Interviewer: A helical tyrosine stands out among the loops and strands of this site on the target, a bacterial phenylacetic acid degradation protein.

The target's sequence is MKTLTKKLAQHELWEIAASINDPEIPVLSIAELGILRAVETTEHGVKVTITPTYSGCPAMDAIRADLITEFGREGLEASVESVLAPAWTTDWMTESGKAKLTEYGIAPPSGTSQVGSQSGPVRLSLAVKCPLCNSLNTRELTRFSSTSCKALYKCQDCQEPFDYFKVH

The starting minibinder, our first baseline, is GLSEYEKRILKEILVYELSELLKEAREFIYYGEKNGIFPLSPKDPRFIKYMSEYRKFQRKIAEKIEKIDSL

This is the structural model for those sequences.
């Protein structure tokens, strides 16, 4: 009886790559954060395309190593390509990723800035909603936190502080 | 109230304490990652317990920032 090498379907390959979390924002997978761009079969394994959240991000080396390890467990040689264009944006974050941020007490990025038609004063209407009580009465305490992607806010209604994942 | 000299000394102490709290919070996030907290359901008791402790860090950090800003 011969043992047949099982070929993995495209969605199975994607799920292997999507099992990798970002080491700086571990509540999100690389797929939910939007840095996983493509997973493609090759003659000898897979080619994985990722994009960094910023140039020189040290998390990308760890993600690359984790991808190689996880595909290697399936007997697949992973080639990981990091691309800079188009640049990563929080617009690529999945809705499930945003829900996870909220469940973790992190306000997700609140949409994109849009240039409105000529109609009145231009205001930044990107109110940050408290992930704990849903109040829009919140204020920024500081733009720094454990990562450059997050700011610290305080809800003025429930008095709880929370991180906000800034729009990029 | 405090003199300007006393405010400066207190602010320096609070900034140092803030930097230590931020470091502790980062270490606690790493602990959560290593212990498989983040894939858990938000209703899982382990997730709830972890988040309760994480919020204590956030409150301490916020109190420090507000006190520094008041000086």
């Amino acid at each position: 009886m011969k043992t047949l090498t099982k070929k993995l379907a495209q969605h199975e390959l994607w799920e292997i790559a999507a099992s990798i979390n970002d080491p700086e924002i571990p509540v999100l997978s690389i797929a939910e954060l939007g840095i996983l761009r493509a997973v493609e079969t090759t003659e000898h394994g897979v080619k994985v395309t990722i994009t960094p959240t910023y140039s020189g991000c040290p998390a990308m080396d760890a993600i690359r190593a984790d991808l190689i390890t996880e595909f290697g467990r399936e007997g697949l040689e992973a080639s990981v390509e990091s691309v800079l264009a188009p640049a990563w944006t929080t617009d690529w974050m999945t809705e499930s990723g945003k829900a996870k941020l909220t469940e973790y007490g992190i306000a997700p990025p609140s949409g994109t800035s849009q240039v409105g038609s000529q109609s009145g004063p231009v205001r930044l209407s990107l109110a940050v909603k408290c992930p704990l009580c849903n109040s829009l009465n919140t204020r920024e305490l500081t733009r720094f936190s454990s990562t450059s992607c997050k700011a610290l806010y305080k809800c003025q209604d429930c008095q709880e502080p929370f991180d906000y994942f800034k729009v990029h | 109230g405090l003199s300007e000299y006393e405010k400066r000394i207190l602010k320096e102490i609070l900034v140092y304490e803030l930097s230590e709290l931020l470091k502790e919070a980062r270490e606690f996030i790493y602990y959560g990652e290593k212990n498989g907290i983040f894939p858990l359901s938000p209703k899982d008791p382990r997730f709830i317990k972890y988040m309760s402790e994480y919020r204590k860090f956030q409150r301490k950090i916020a109190e420090k920032i507000e006190k520094i800003d008041s000086l």

How is each swap in the binder judged?

Designer: Each variant is compared with the baseline, the best design so far. Structures and outcomes alike are computed, with nothing measured by experiment.

Interviewer: Do E33R and P42K undermine what the baseline does well?

Designer: No, they are predicted to build on it, and both carry forward. On the binder's first helix, E33 only rests against target P26. R33 also reaches target P23, hydrogen-bonds to the N21 backbone and forms a salt bridge with D66. In the binder's loop, K42 turns simple packing against target E103 into another salt bridge. Complementing these acids probably helps, though the credit is shared.

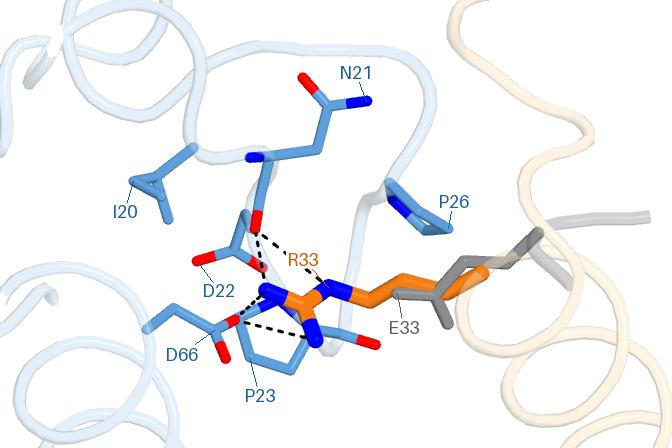
E33R is shown with the old side chain gray, the new one orange, and target residues including N21, P23, P26 and D66 blue. Here and below, any dashes link polar atoms that lie close in one sampled model; the text goes by what most predictions agree on, which may be fewer bonds.

Interviewer: How do F38K, I65F and E66Q compare with the baseline?

Designer: They probably underperform it by far. The binder's loop loses F38's packing on target P26 and V27. On the second helix, F65 keeps target T142 but loses L141, while Q66 trades salt bridges with target R139 and K154 for a hydrogen bond to K154. Any of these losses could matter.

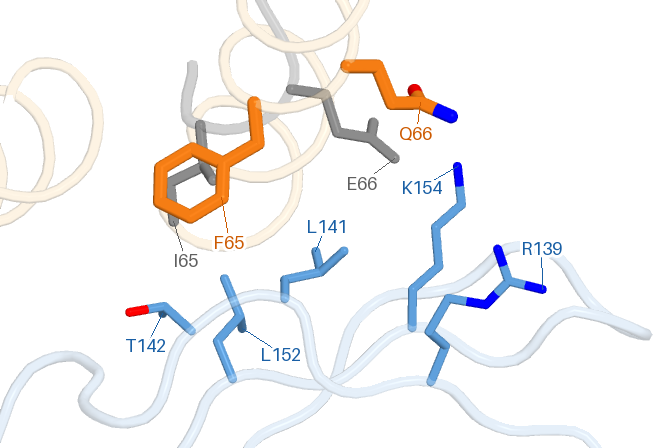
I65F and E66Q appear beside target R139, L141, T142 and K154.

Interviewer: What would you expect R59A and I65V to do to binding?

Designer: Probably weaken it greatly. The variant has no reliable predicted placement. Both swaps shorten second-helix side chains: alanine cannot reproduce R59's salt bridge with target E160, and valine may fit target L141 and T142 less snugly.

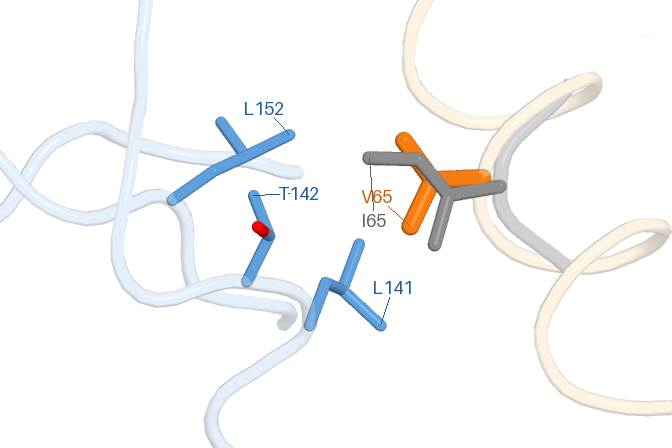
I65V is overlaid on the earlier pose, near target L141, T142 and L152.

Interviewer: Do V15E, R33K and K42P undermine the baseline?

Designer: No, the prediction keeps pace, and the baseline stays. Position 15, on the first helix, has no lasting contact either way. K33 retains only target P26, and P42 packs against target E103 without a salt bridge. A new hydrogen bond from the binder's L40 backbone to the target's tyrosine, Y104, may compensate.

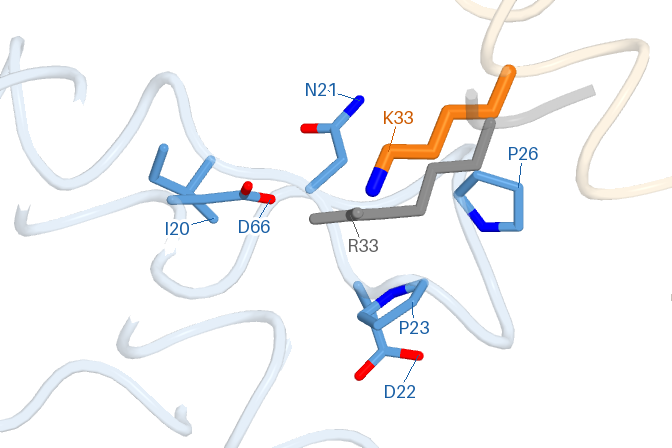
R33K is shown with target N21, P23, P26 and D66.

Interviewer: Evaluate R26Y, R33E and K42P against the baseline.

Designer: They probably underperform it. Position 26, on the first helix, grazes target S146 with either side chain. The other swaps restore the starting residues, giving up the salt bridges to target D66 and E103. Unlike the previous variant, this one also puts an acid near D66, which may contribute.

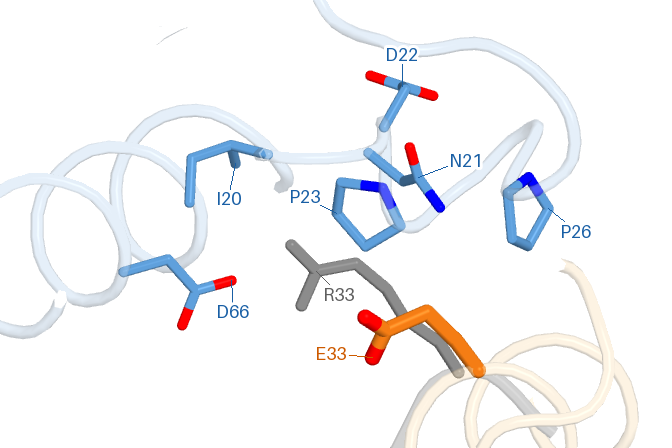
R33E appears beside target N21, P23, P26 and D66.

Interviewer: What should R33E, F47Y and R59D do to binding strength?

Designer: Probably weaken it sharply. No dependable pose emerges. Acids replace the arginines that pair with target D66 and E160, so repulsion is plausible. The effect of adding a hydroxyl to F47, which lies on the second helix against target Y104, cannot be separated out.

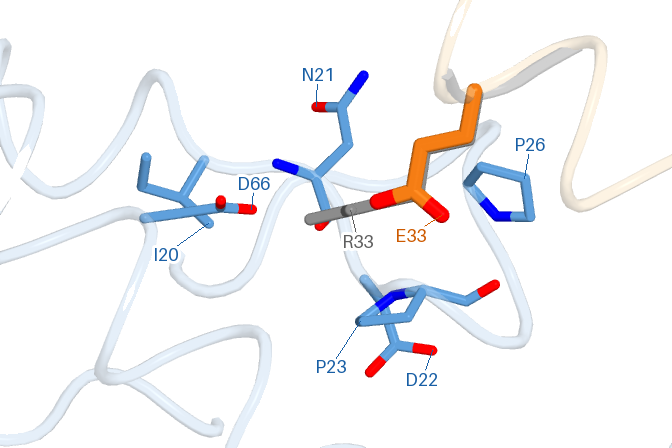
R33E is overlaid on the earlier pose, near target P23, P26 and D66.

Interviewer: Do R33I, F47M and I65D compromise the baseline?

Designer: Yes, severely, in the prediction. I33 keeps target P23 and P26 but loses arginine's polar bonds, and M47 still meets target Y104. D65 presses a charge against target L141 and T142, where shedding water is probably costly. New contacts from binder Y54 and Q58 do not make up the difference.

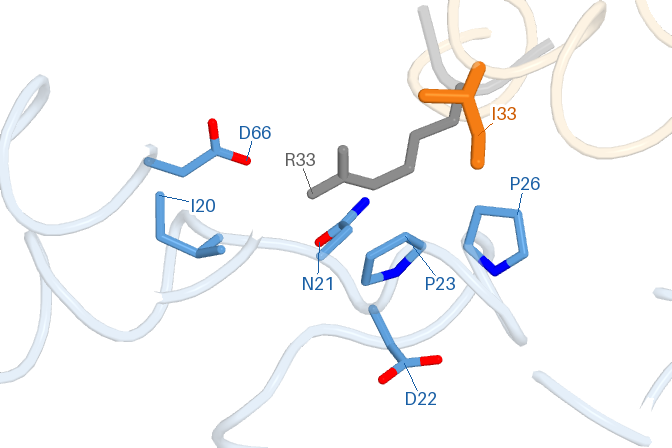
R33I is shown with target N21, P23, P26 and D66.

Interviewer: How does a variant with I29Q and I61K fare?

Designer: It probably outperforms the baseline, and it takes over. On the first helix, Q29 preserves the packing on target P26 and adds a hydrogen bond to the E24 backbone. On the second, I61 only brushes target L152, while K61 also skims S145 and D163. The new bond or the charge near an acid could explain the gain.

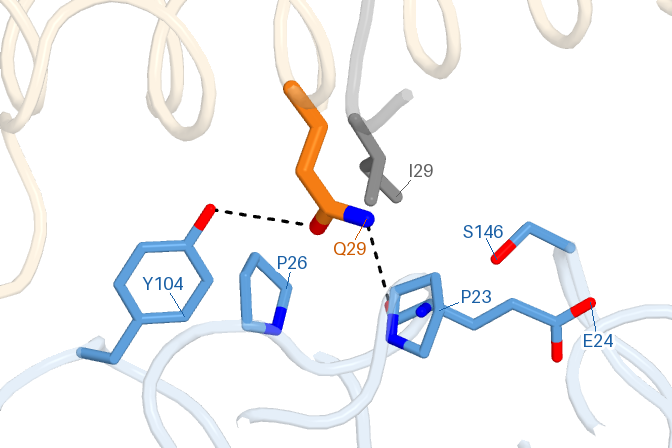
I29Q appears beside target P23, E24 and P26.

Interviewer: What do you expect M51I and A62S to do to binding?

Designer: Probably weaken it. These second-helix positions lose their packing, 51 on target Y104 and 62 on target P161, and the binder sits differently. Branched isoleucine and polar serine may suit those surfaces poorly, but the shift obscures the cause.

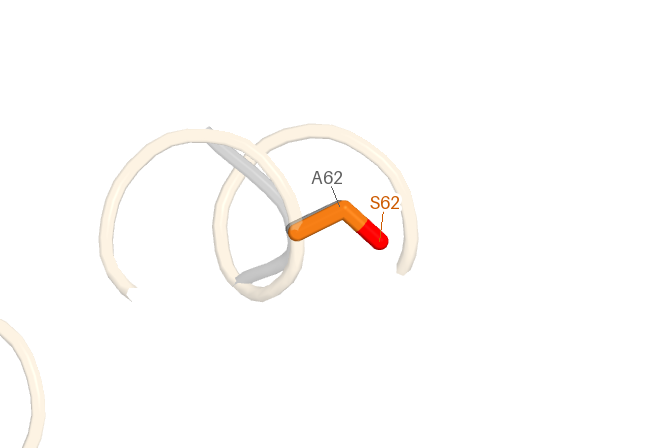
A62S is shown with the old binder laid onto the new pose and no target residue close enough to draw.

Interviewer: Do L22M and R33M undermine the baseline?

Designer: No, they are predicted to keep pace, though neither is retained. M33 holds target P26 but loses P23 and the D66 salt bridge. On the same helix, M22 settles against target S145 and S146, where leucine hardly reaches S146. That packing, plus new hydrogen bonds from binder R26 and K61 to S146, may offset the loss.

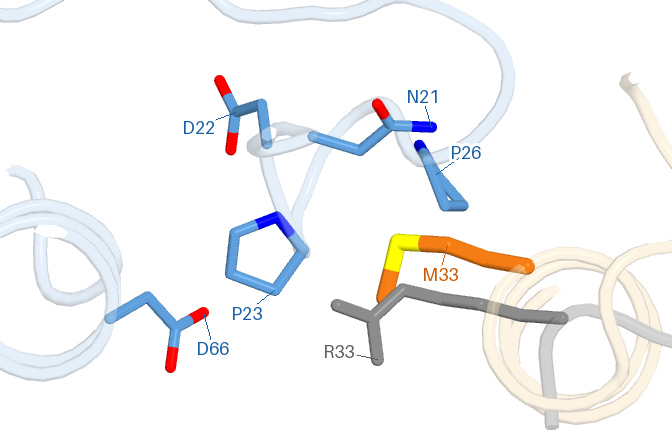
R33M is shown with target P23, P26 and D66.

Interviewer: Evaluate L22F together with R59P.

Designer: The variant probably underperforms by a wide margin, with no trustworthy placement. Proline removes R59's salt bridge to target E160 and may distort the helix. What phenylalanine does near target S146 is unresolved.

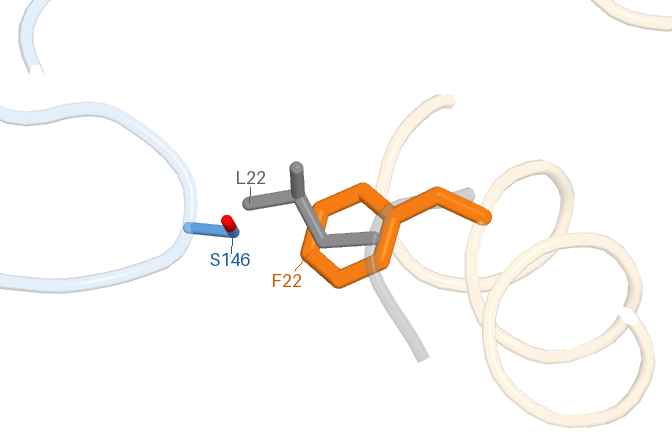
L22F is overlaid on the earlier pose, beside target S146.

Interviewer: What, if anything, should M51K, Y54I and Q58V do to binding?

Designer: Probably nothing, so the baseline stands. Along the second helix, K51 loses target Y104, I54 loses tyrosine's faint contacts, and V58 exchanges a hydrogen bond to target D163 for packing on P161. The pose changes, and these contacts do not explain the tie.

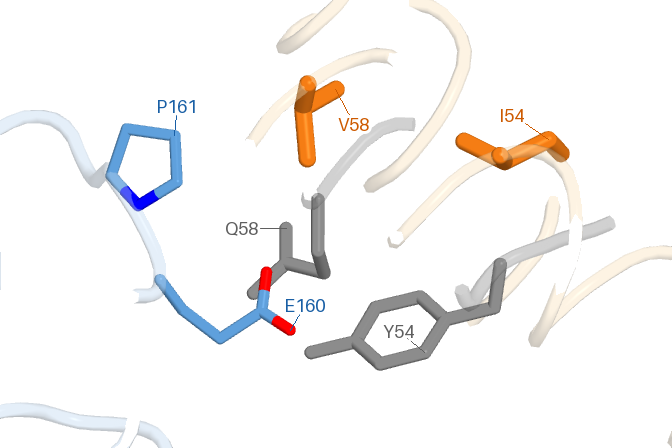
Q58V and Y54I appear near target E160 and P161, with the old binder laid onto the new pose.

Interviewer: Do R59P and K61Q undercut the baseline?

Designer: Yes, they are predicted to. The binder repositions, with Q61 lying against target P161 in place of lysine's glancing contacts. P59 holds neither target E160 nor P161, again suggesting that arginine matters there, although it never changes alone.

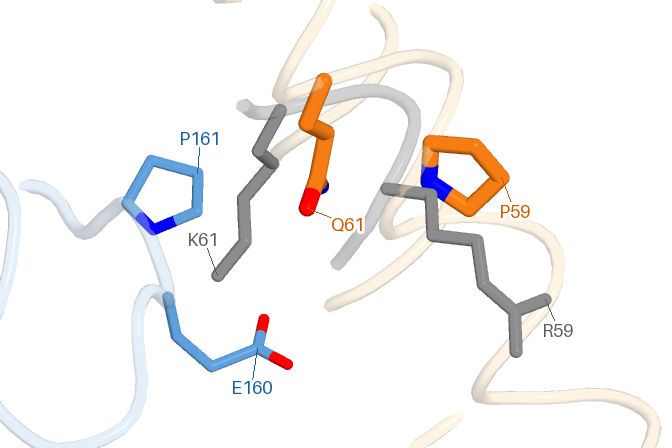
K61Q and R59P appear near target E160 and P161, with the old binder laid onto the new pose.

Interviewer: How do L22D, Q29I and Y54K compare with the baseline?

Designer: They probably outperform it, and all three carry forward. Where Y54 only grazes the target, K54 lies along target Y104 and hydrogen-bonds to its backbone, a good use of a long chain with an amine tip. I29 trades its hydrogen bond to target E24 for packing, and D22 still just brushes target S146. Binder R33 loses its packing and its D66 salt bridge but bonds to the target's P23 backbone. K54 plausibly contributes, but is not isolated.

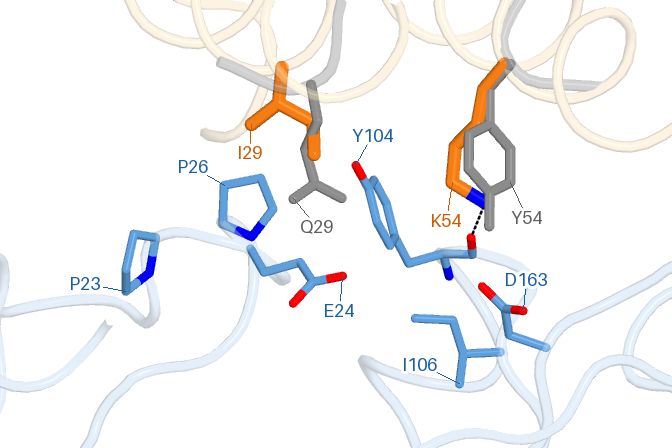
Q29I and Y54K are shown with target E24, P26, Y104 and D163.

Interviewer: What would D22T, K54M and K61N do to binding?

Designer: Probably weaken it greatly. Methionine lacks the amine that bonds to target Y104, and binder Y50 loses its own hydrogen bond to that tyrosine. The shorter N61 gives up the bond to target S145 and the packing on L152 that K61 makes in this baseline. T22 remains peripheral, so the lost lysine contacts seem the likelier cause.

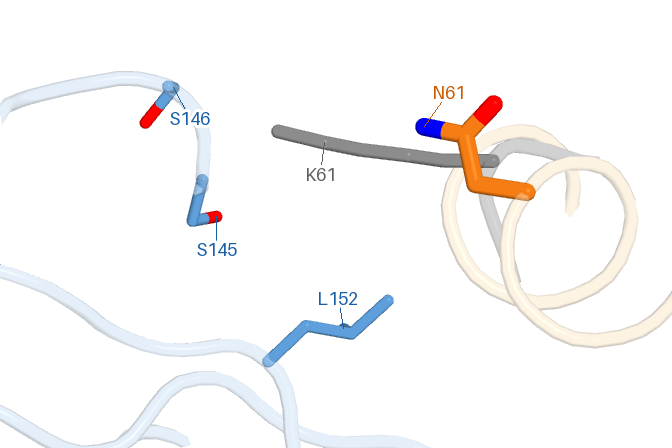
K61N appears beside target S145, S146 and L152.

Interviewer: Do R33W and Q58T undermine the baseline?

Designer: Yes, according to the prediction. W33 rests on target P26 without arginine's bond to the P23 backbone. T58 packs on target P161, which glutamine only skims. Meanwhile, binder K42 loses its salt bridge to target E103 and binder Y50 leaves target Y104, so the cost may extend beyond the swapped positions.

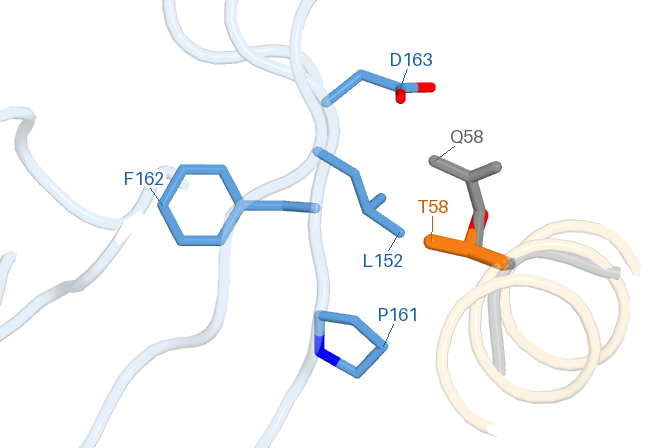
Q58T is shown with target L152, P161, F162 and D163.

Interviewer: Evaluate K54I with R55W.

Designer: They probably underperform the baseline by far. On the second helix, W55 keeps R55's contact with target L132 and adds G105. However, both position 54 and binder Y50 lose target Y104, and binder R33 loses its backbone bond. The extra bulk apparently cannot replace those interactions.

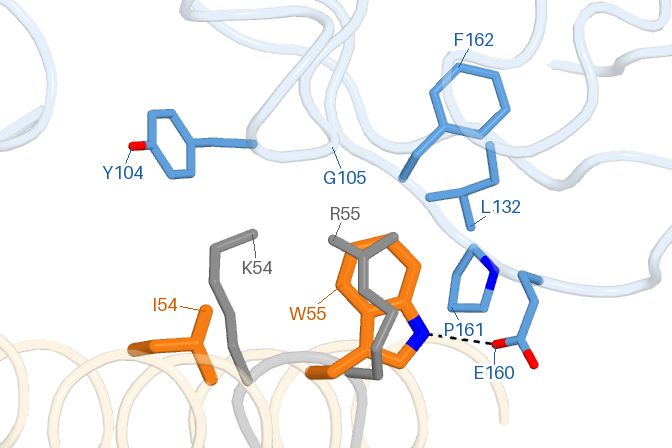
R55W and K54I appear beside target Y104, G105 and L132.

Interviewer: What do you expect R55V and E66N to do to binding?

Designer: Probably weaken it. V55 no longer reaches target L132, and neutral N66 loses the salt bridges to target R139 and K154 while scarcely meeting L141. Binder Y50 also parts from target Y104. Lost reach and lost charge may both contribute.

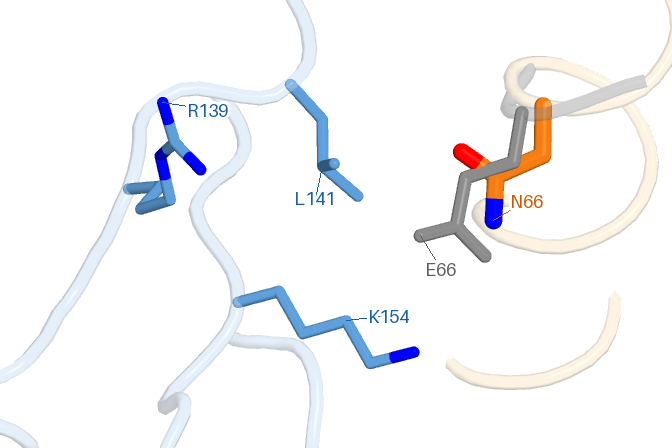
E66N is shown with target R139, L141 and K154.

Interviewer: Which design comes out best overall?

Designer: The one carrying L22D, E33R, P42K, Y54K and I61K, with position 29 back to isoleucine. It is predicted to be far better than the start, and its interface is modelled with confidence.

Its sequence is GLSEYEKRILKEILVYELSELDKEAREFIYYGRKNGIFPLSKKDPRFIKYMSEKRKFQRKKAEKIEKIDSL

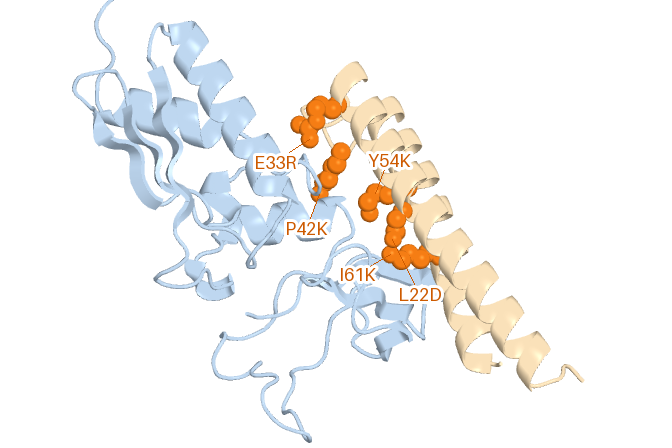
The whole final complex shows the target in pale blue and the binder in pale orange, with side chains that differ from the start as orange spheres.

Interviewer: What does this target want from a binder?

Designer: The predictions favor surrounding target Y104 with packing from binder F38 and M51 and hydrogen bonds from Y50 and K54. They favor complementary charges: binder K42 for target E103, R59 for target E160, and E66 for target R139 and K154. Long hydrogen-bond donors suit positions 33 and 61, although the salt bridge to target D66 appears dispensable, and lysine or methionine at 33 occurs in variants that keep pace.

Nonpolar side chains suit the remaining patches, with binder I29 and F38 on target P26, A62 on target P161, and I65 on target L141 and T142.

Because the swaps come in groups, the warnings are inferences. The predictions disfavor acids at 33, 59 or 65, proline at 59, a charge at 38, and removing the charge from R59 or E66 or the amine from K54.